# A nanobody on the helices and loops of a Fusobacterium thioredoxin family protein

The surface covered by this nanobody, on a thioredoxin family protein from Fusobacterium, was a largely aromatic patch bordered by an acidic helical stretch and a charged loop. All structures and binding outcomes here were computed, and none was measured.

Target sequence: MRGLEEIYLKGFGYDKYLGIASQDELEKLEELYKNIVISDEFVNKIKTINKKVSVLISVETWCPFARVFLTTLRKVNEINHIFDLSLITYGRGVSELAGYVKINEDDFVVPTAVFLDNNFSKLRVFNGFPEKYHKEDTLDTIDATRNYLKGKSVNDILEDILKIF

Starting nanobody: QVQLVESGGGLVQPGGSLRLSCAASGRIARIFSRLIMAWFRQAPGQGLEAVATISTDGSNTYYADSVKGRFTISRDNSKNTLYLQMNSLRAEDTAVYYCAAKREDQKLFHYWGQGTLVTVSS

Computed backbone of the complex, before any changes:
């Protein structure tokens, strides 16, 4: 048994995976949860989605970008449980997932998420942070990073990942 | 998994000096010379503050106003190491100092160390 389906089925659910997080990491996740505010526009959009998508995520709780992403998915699922999550480590991501997402192993980062349809075919890849941030532009890099890590860029994440609907 | 590791923090008196190092390992070491590097800090109860940044070849640097003239950022690409020389330290420099990196073609500092504590106190 090979492919994205096998990797997905052998990952961990959200709660079980966070069982290995340190107390400090759990506190940082909870602070993000309190600070992240999904816009009314996206709340309304999420409520109208009538299908589920499987999400395979290479992720580590020590990574601040991973914490933002995981917390965003938690908040989405609390509005409407549209994402079924399977979590794997950075190491399994490099060894098992990088080839399927066409990312060089030296460039592989967490979080990397693969959104899968009912046939476990790839719908979309989220590579570290939203696609709009994958190019340098005139925006202040320091402020953008700070705002992202505080969870203030949640709607950019949603704009990216909800394109699958 | 953490491939940026800070060292050199500690307790120092006002007016003293410290030198921080950040060693890259693994995959980050292999691409070190292509990374823009930075030092960030976070004091207790405060937000994250950018301290200094340095271009891939070291030719361009930026400093926060609060540290200009006192701190010097540098890098040694042959050793995959970033440095912060901190002189004339003040109590307000007390913070956890983080090493961070980004690729030139990406907007966000994605790679982070876990930090090293600097305490400036009598």
């Amino acid at each position: 048994m090979r492919g994205l389906e096998e990797i997905y089925l052998k990952g961990f659910g959200y709660d079980k995976y966070l069982g290995i997080a340190s107390q400090d990491e759990l506190e940082k996740l909870e602070e993000l949860y309190k600070n992240i505010v999904i816009s009314d526009e996206f709340v309304n959009k999420i409520k109208t989605i009538n299908k589920k998508v499987s999400v395979l995520i290479s992720v580590e709780t020590w990574c601040p970008f991973a914490r933002v992403f995981l917390t965003t998915l938690r908040k989405v699922n609390e509005i409407n449980h549209i994402f079924d999550l399977s979590l794997i480590t950075y190491g399994r991501g490099v060894s098992e997932l990088a080839g399927y997402v066409k990312i060089n192993e030296d460039d592989f980062v967490v979080p990397t998420a693969v959104f899968l349809d009912n046939n476990f075919s790839k719908l979309r890849v989220f590579n570290g942070f939203p696609e709009k941030y994958h190019k340098e532009d005139t925006l202040d890099t320091i402020d953008a990073t700070r705002n992202y890590l505080k969870g203030k860029s949640v709607n950019d994440i949603l704009e990216d990942i909800l394109k699958i609907f | 998994q953490v491939q940026l590791v800070e060292s050199g923090g500690g307790l120092v008196q006002p007016g003293g000096s410290l030198r921080l190092s950040c060693a890259a390992s693994g995959r980050i070491a292999r691409i070190f010379s292509r990374l823009i590097m930075a030092w960030f800090r976070q004091a207790p109860g405060q937000g994250l503050e950018a301290v200094a940044t340095i271009s891939t070849d070291g030719s361009n640097t930026y400093y926060a106003d609060s540290v200009k003239g006192r701190f010097t950022i540098s890098r040694d690409n042959s050793k995959n190491t970033l440095y912060l020389q901190m002189n004339s330290l003040r109590a307000e420099d007390t913070a956890v100092y983080y090493c961070a990196a980004k690729r030139e073609d990406q907007k966000l500092f994605h790679y982070w160390g876990q930090g090293t504590l600097v305490t400036v106190s009598s």

Residues are numbered sequentially along each chain, not by an antibody scheme. In the starting model, the binder's CDR3 lay across target Phe65, Phe129 and Tyr133 and ran beside the loop from Lys135 to Asp137, while CDR1 faced target Glu105 and Asp106. Each candidate carried replacements in the binder and was compared with the incumbent, the best design so far, from which it was made.

## CDR3 across the aromatic patch and its rim

The first candidate, K102D, replaced a lysine that formed a salt bridge with target Glu136 and rested against Thr141. Predicted affinity fell. The aspartate still reached Thr141, but the bridge was gone, and a negative charge near Glu136 was probably unwelcome.

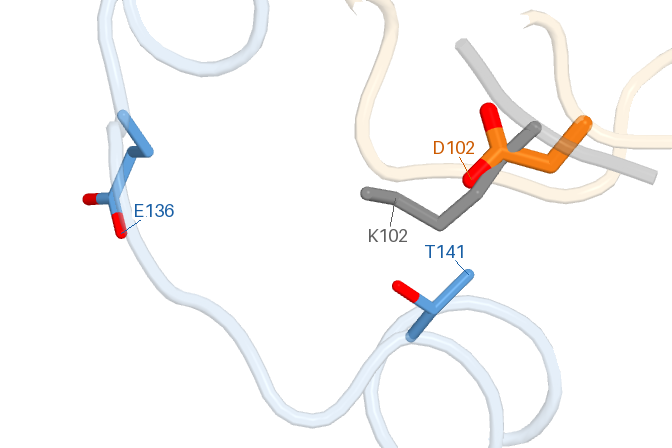
K102D beside target Glu136 and Thr141, with the old side chain gray, the new one orange and target residues blue. Only one of the repeated predictions is pictured each time, with dashes for its possible hydrogen bonds; a bond that most other predictions lack is treated as absent in the text.

R103N+H110L changed an arginine paired with target Asp107 and a histidine that lay against target Phe65, Val109, Gly128 and Phe129 while hydrogen bonding to the Val110 backbone. The modelled interface deteriorated sharply. Leucine kept the packing without the hydrogen bond, and asparagine only grazed Asp107. Either polar loss could have been responsible.

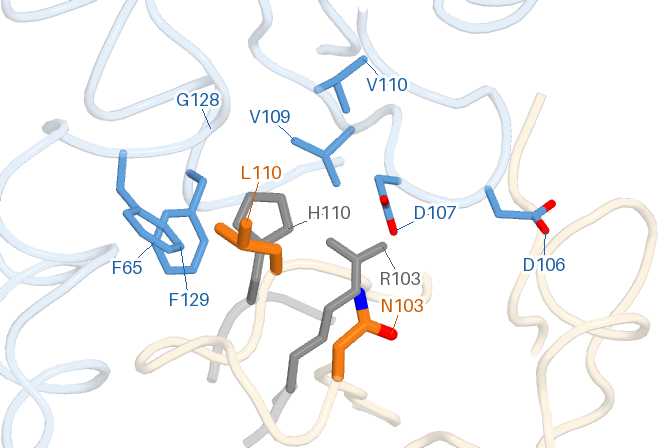
R103N+H110L with target Phe65, Asp107, Val110 and Phe129.

In R27Q+R103N+L108T, the same change at binder Arg103 was joined by changes to Arg27, which touched target Val94, Glu105 and Asp106, and Leu108, which sat among target Phe65, Phe129, Tyr133, Ala144 and Tyr148. This candidate greatly underperformed in silico and could not be placed reliably on the target. Threonine may have been too small and polar for that aromatic pocket, though its effect was not isolated.

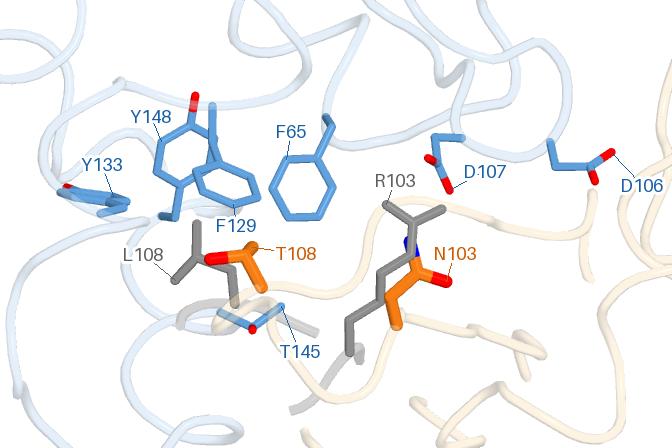
R103N+L108T with target Phe65, Asp107, Phe129, Tyr133 and Tyr148.

Y62N+D105S+Y111F altered tyrosines touching target Ile142 and Val109, respectively, and an aspartate bonded backbone to backbone with target Lys135. Predicted affinity was essentially unchanged. Binder Asn62 lost its contact, Phe111 kept Val109, and Ser105 extended the backbone pairing to target Glu136. The original side chains seemed dispensable, unless gains and losses cancelled. The starting design remained the incumbent.

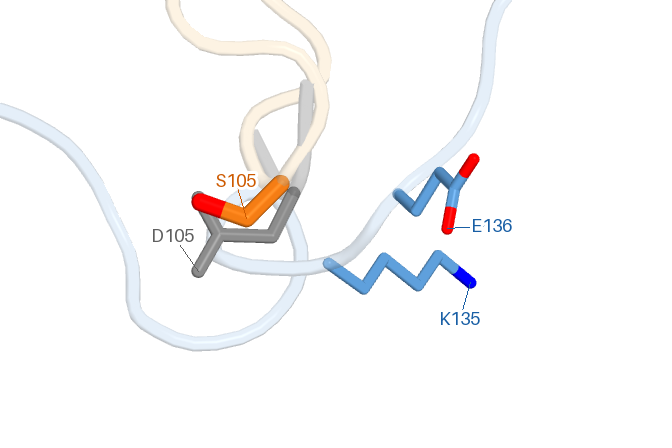
D105S beside target Lys135 and Glu136.

L108F+F109R+H110Y replaced the binder's leucine and histidine on the aromatic patch, along with the phenylalanine between them, which touched target Thr141 and bonded through its backbone to Thr145. Predicted affinity fell steeply, and no dependable binding mode emerged. Larger rings may have crowded the patch, or the new charge may have fitted poorly.

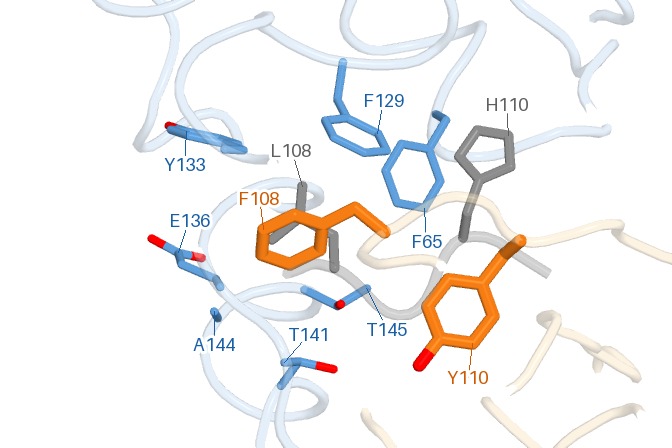
L108F+H110Y with target Phe65, Phe129, Tyr133 and Thr145.

## Along the charged loop

K107S shortened a well-connected lysine. It paired with the backbone of target Tyr133, lay against Tyr133, Leu139 and Ala144, hydrogen bonded to Leu139 and Thr141, and formed a salt bridge with Asp137. The modelled interface improved, and this became the incumbent. Serine kept the backbone pairing and added a side-chain hydrogen bond to the Tyr133 backbone, giving up the rest. A short polar group perhaps seated the loop better than a long, flexible one.

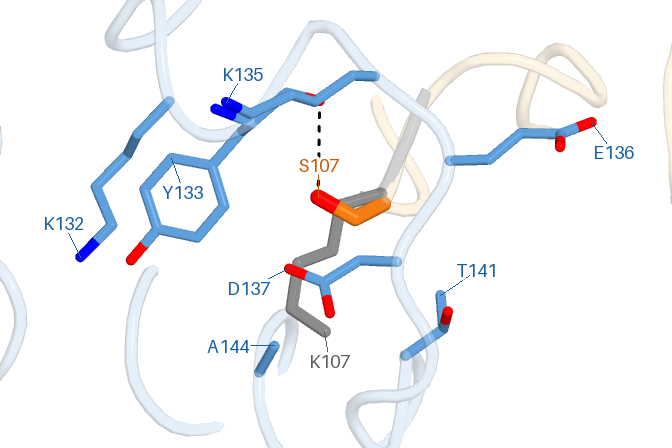
K107S with target Tyr133, Asp137, Thr141 and Ala144.

D105S+H110P changed the aspartate, now paired with the backbone of target Lys135 and Glu136, and the histidine bonded to target Val110. The result was a large fall in predicted affinity, with no trustworthy placement. Since D105S had been tolerated earlier, proline was the likelier cause: it constrains the backbone and cannot supply histidine's hydrogen bond.

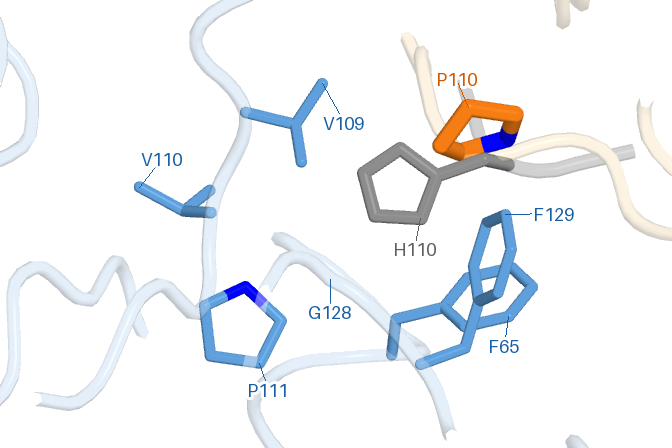
H110P with target Phe65, Val109, Val110 and Phe129.

D105F+S107N replaced that same aspartate and the serine bonded to target Tyr133. In silico it performed about as well as the incumbent, which stayed. Binder Phe105 retained backbone pairing with target Glu136, while Asn107 held Tyr133 and hydrogen bonded to target Asp137. Position 105 appeared to work mainly through its main chain.

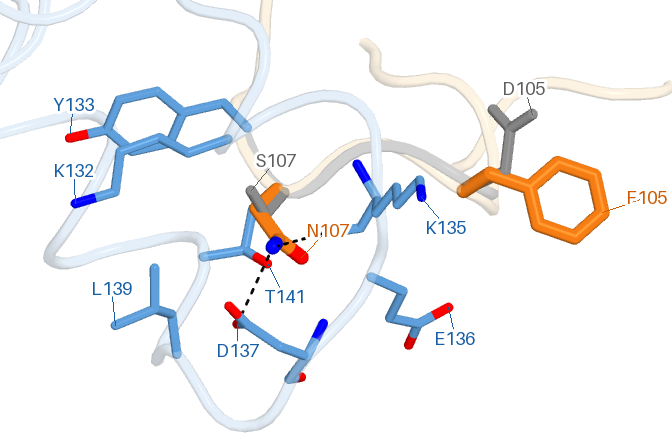
D105F+S107N with target Tyr133, Lys135, Glu136 and Asp137.

I36V+T56V+S107K changed two residues without stable target contacts and returned the serine at target Tyr133 to lysine. The modelled interface deteriorated. Lysine formed salt bridges with target Asp137 and Asp140, but binder Lys102 and Leu108 lost their packing against target Thr141 and Thr145, respectively. This fitted the earlier preference for serine, although the valines could have contributed.

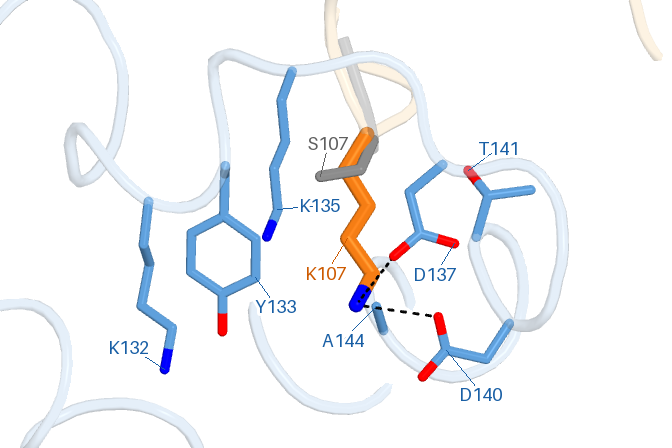
S107K with target Tyr133, Asp137, Asp140 and Thr141.

I31T+D105G replaced an isoleucine that brushed target Asp106 and Asp107, and the aspartate alongside target Lys135 and Glu136. Predicted affinity rose, and both replacements joined K107S in the incumbent. Binder Thr31 only skimmed Asp106, while Gly105 kept the pairing and gained a hydrogen bond from its backbone to Glu136. Glycine's flexibility, or the removal of a charge near that glutamate, may have helped, but neither replacement was tested alone.

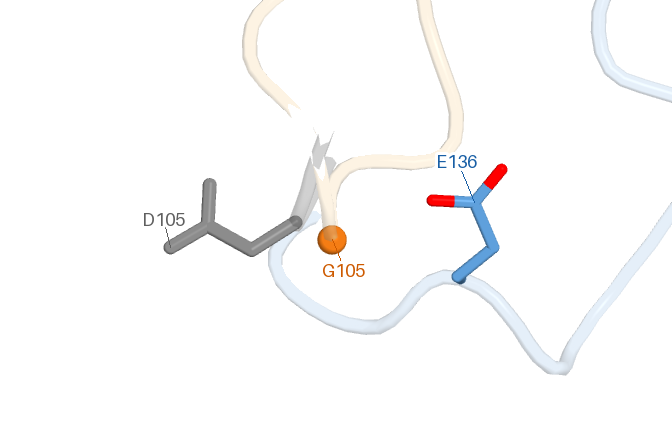
D105G beside target Glu136.

R30S+G105S+S107K altered an arginine salt-bridged to target Asp106, plus the glycine and serine bonded along target Tyr133, Lys135 and Glu136. It underperformed in silico by a wide margin. Neither new serine held a stable contact, and the lysine lay against Tyr133 without pairing with its backbone. Loosening both edges of the interface probably compounded the cost.

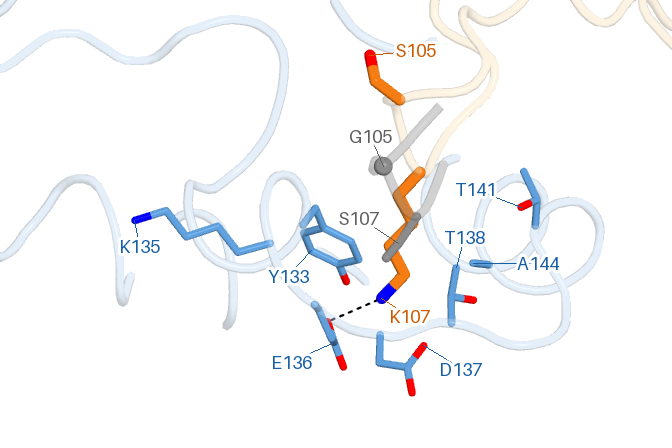
G105S+S107K with target Tyr133, Lys135, Glu136 and Ala144.

S107R changed only the serine, which touched target Tyr133 and now hydrogen bonded to the Lys135 backbone. Predicted affinity fell markedly. Arginine kept the Tyr133 pairing and reached target Leu139, Thr141 and, by a salt bridge, Asp137, but lacked the bond to Lys135. As with lysine, a long cation apparently could not substitute for a short hydrogen bond to the target's main chain.

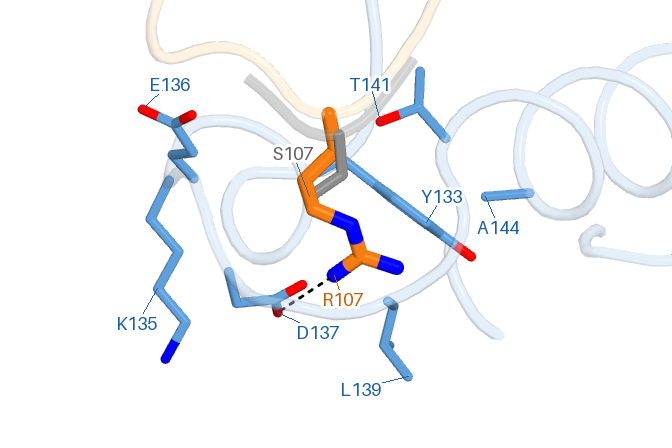
S107R with target Tyr133, Lys135, Asp137 and Leu139.

## Where the loop meets the aromatic patch

S107Y+H110I replaced that serine and the histidine bonded to target Val110. The modelled interface deteriorated. Both new side chains packed against the target, but the hydrogen bonds at both positions vanished, as did those from binder Gly105 to the target Glu136 backbone and from binder Gln106 to target His134. Packing alone seemed insufficient to keep CDR3 in register.

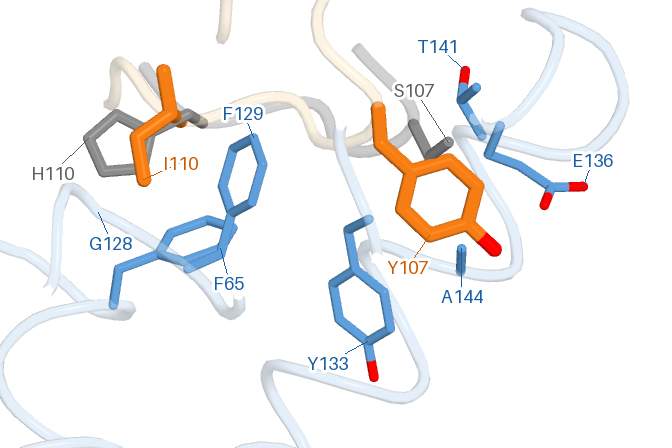
S107Y+H110I with target Phe65, Phe129, Tyr133 and Glu136.

I28T+S107K+H110R revisited those two backbone-binding positions and also changed a CDR1 isoleucine with no lasting contact. Predicted affinity fell far below the incumbent's, and the binder's position was uncertain. Lysine had already looked unfavorable, and arginine plausibly suited the histidine's nonpolar surroundings poorly.

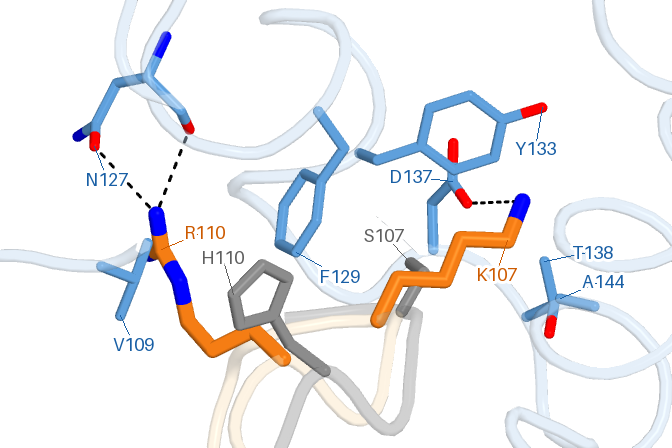
S107K+H110R with target Val109, Phe129, Tyr133 and Asp137.

G105D+S107G+F109N changed residues touching target Glu136, Tyr133 and Thr141, respectively. The modelled interface deteriorated severely, leaving no reliable contacts to inspect. The restored negative charge, the missing hydroxyl and the lost aromatic ring were all possible causes.

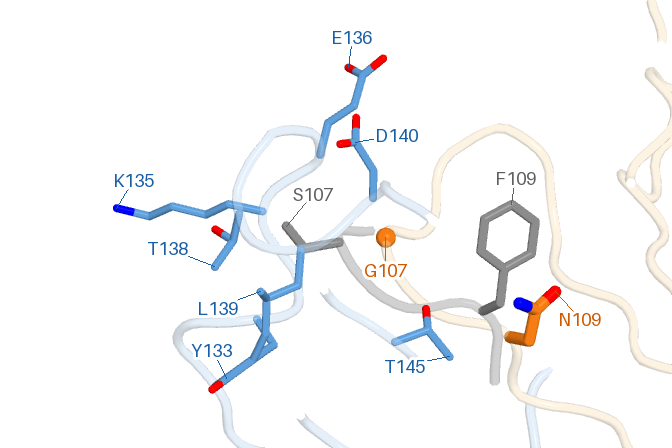
S107G+F109N with target Tyr133, Lys135, Glu136 and Thr145.

G105H+S107A+L108W replaced the glycine and serine along the target's loop and the leucine in its aromatic pocket. This candidate underperformed heavily in silico, without settling into a credible complex. Tryptophan may have overfilled the pocket, although alanine also removed the serine's hydroxyl.

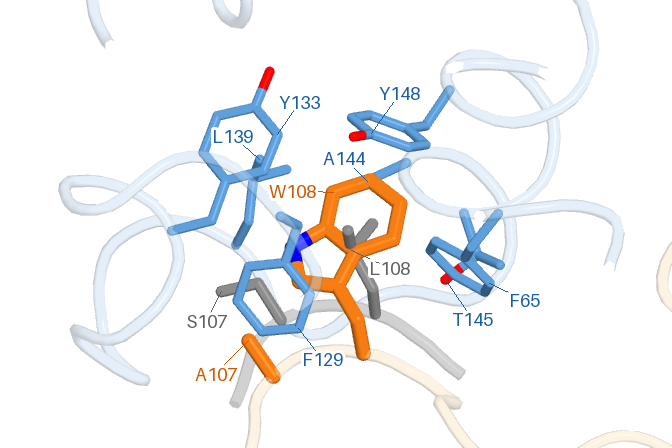
S107A+L108W with target Phe65, Phe129, Tyr133 and Tyr148.

## CDR1 and the acidic helix

I28S+A29L+T56V changed three residues, none in persistent contact with the target. Predicted affinity rose, and the candidate became the incumbent. Binder Ser28 hydrogen bonded to target Asp106 and the Glu105 backbone, while the new leucine and valine made no stable contact. Binder Gln1 also engaged target Tyr90, Val109 and Val110, although binder Arg27 lost its bridge to Asp106 and Trp112 left target Phe65. The serine's hydroxyl offered the most direct explanation, but its share was not isolated.

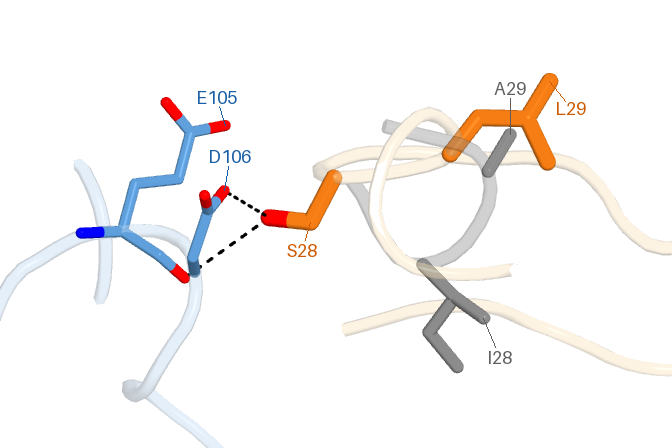
I28S+A29L beside target Glu105 and Asp106.

## The interface as a whole

That candidate was the best overall. It carried I28S+A29L+I31T+T56V+D105G+K107S and far outperformed the starting nanobody in silico, with a confidently modelled interface.

Final nanobody: QVQLVESGGGLVQPGGSLRLSCAASGRSLRTFSRLIMAWFRQAPGQGLEAVATISVDGSNTYYADSVKGRFTISRDNSKNTLYLQMNSLRAEDTAVYYCAAKREGQSLFHYWGQGTLVTVSS

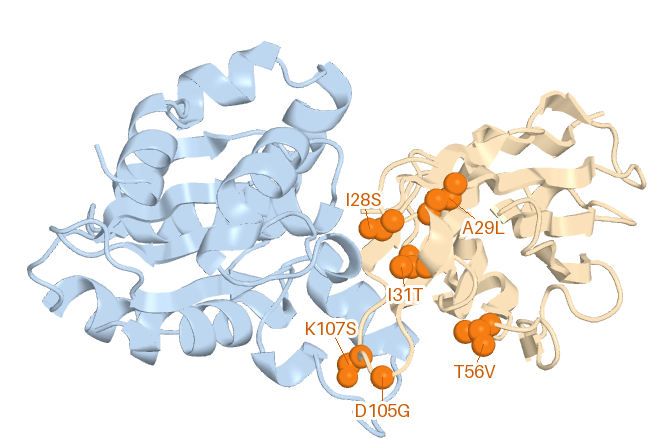
The final complex, with the target pale blue, the binder pale orange and side chains that differ from the start as orange spheres.

On the aromatic patch, the predictions favored keeping binder Leu108 as a medium-sized hydrophobe in the pocket, Phe109 as a ring against target Thr141 and Thr145, and His110 as a residue that both packed and bonded to the target Val110 backbone. Every candidate that altered these underperformed, though always with other replacements present.

Along the charged loop, they favored close backbone pairing, with a small polar residue, preferably serine, at binder position 107. Position 105 was more tolerant, with glycine in the best design. Lysine and arginine at 107 were best avoided, even when they formed salt bridges.

Toward the acidic helix, the favored design offered a small hydrogen bond donor at binder position 28 and positive charge from Arg27, Arg30, Arg34 and Arg103. At binder position 102, near target Glu136, the predictions preferred lysine to aspartate.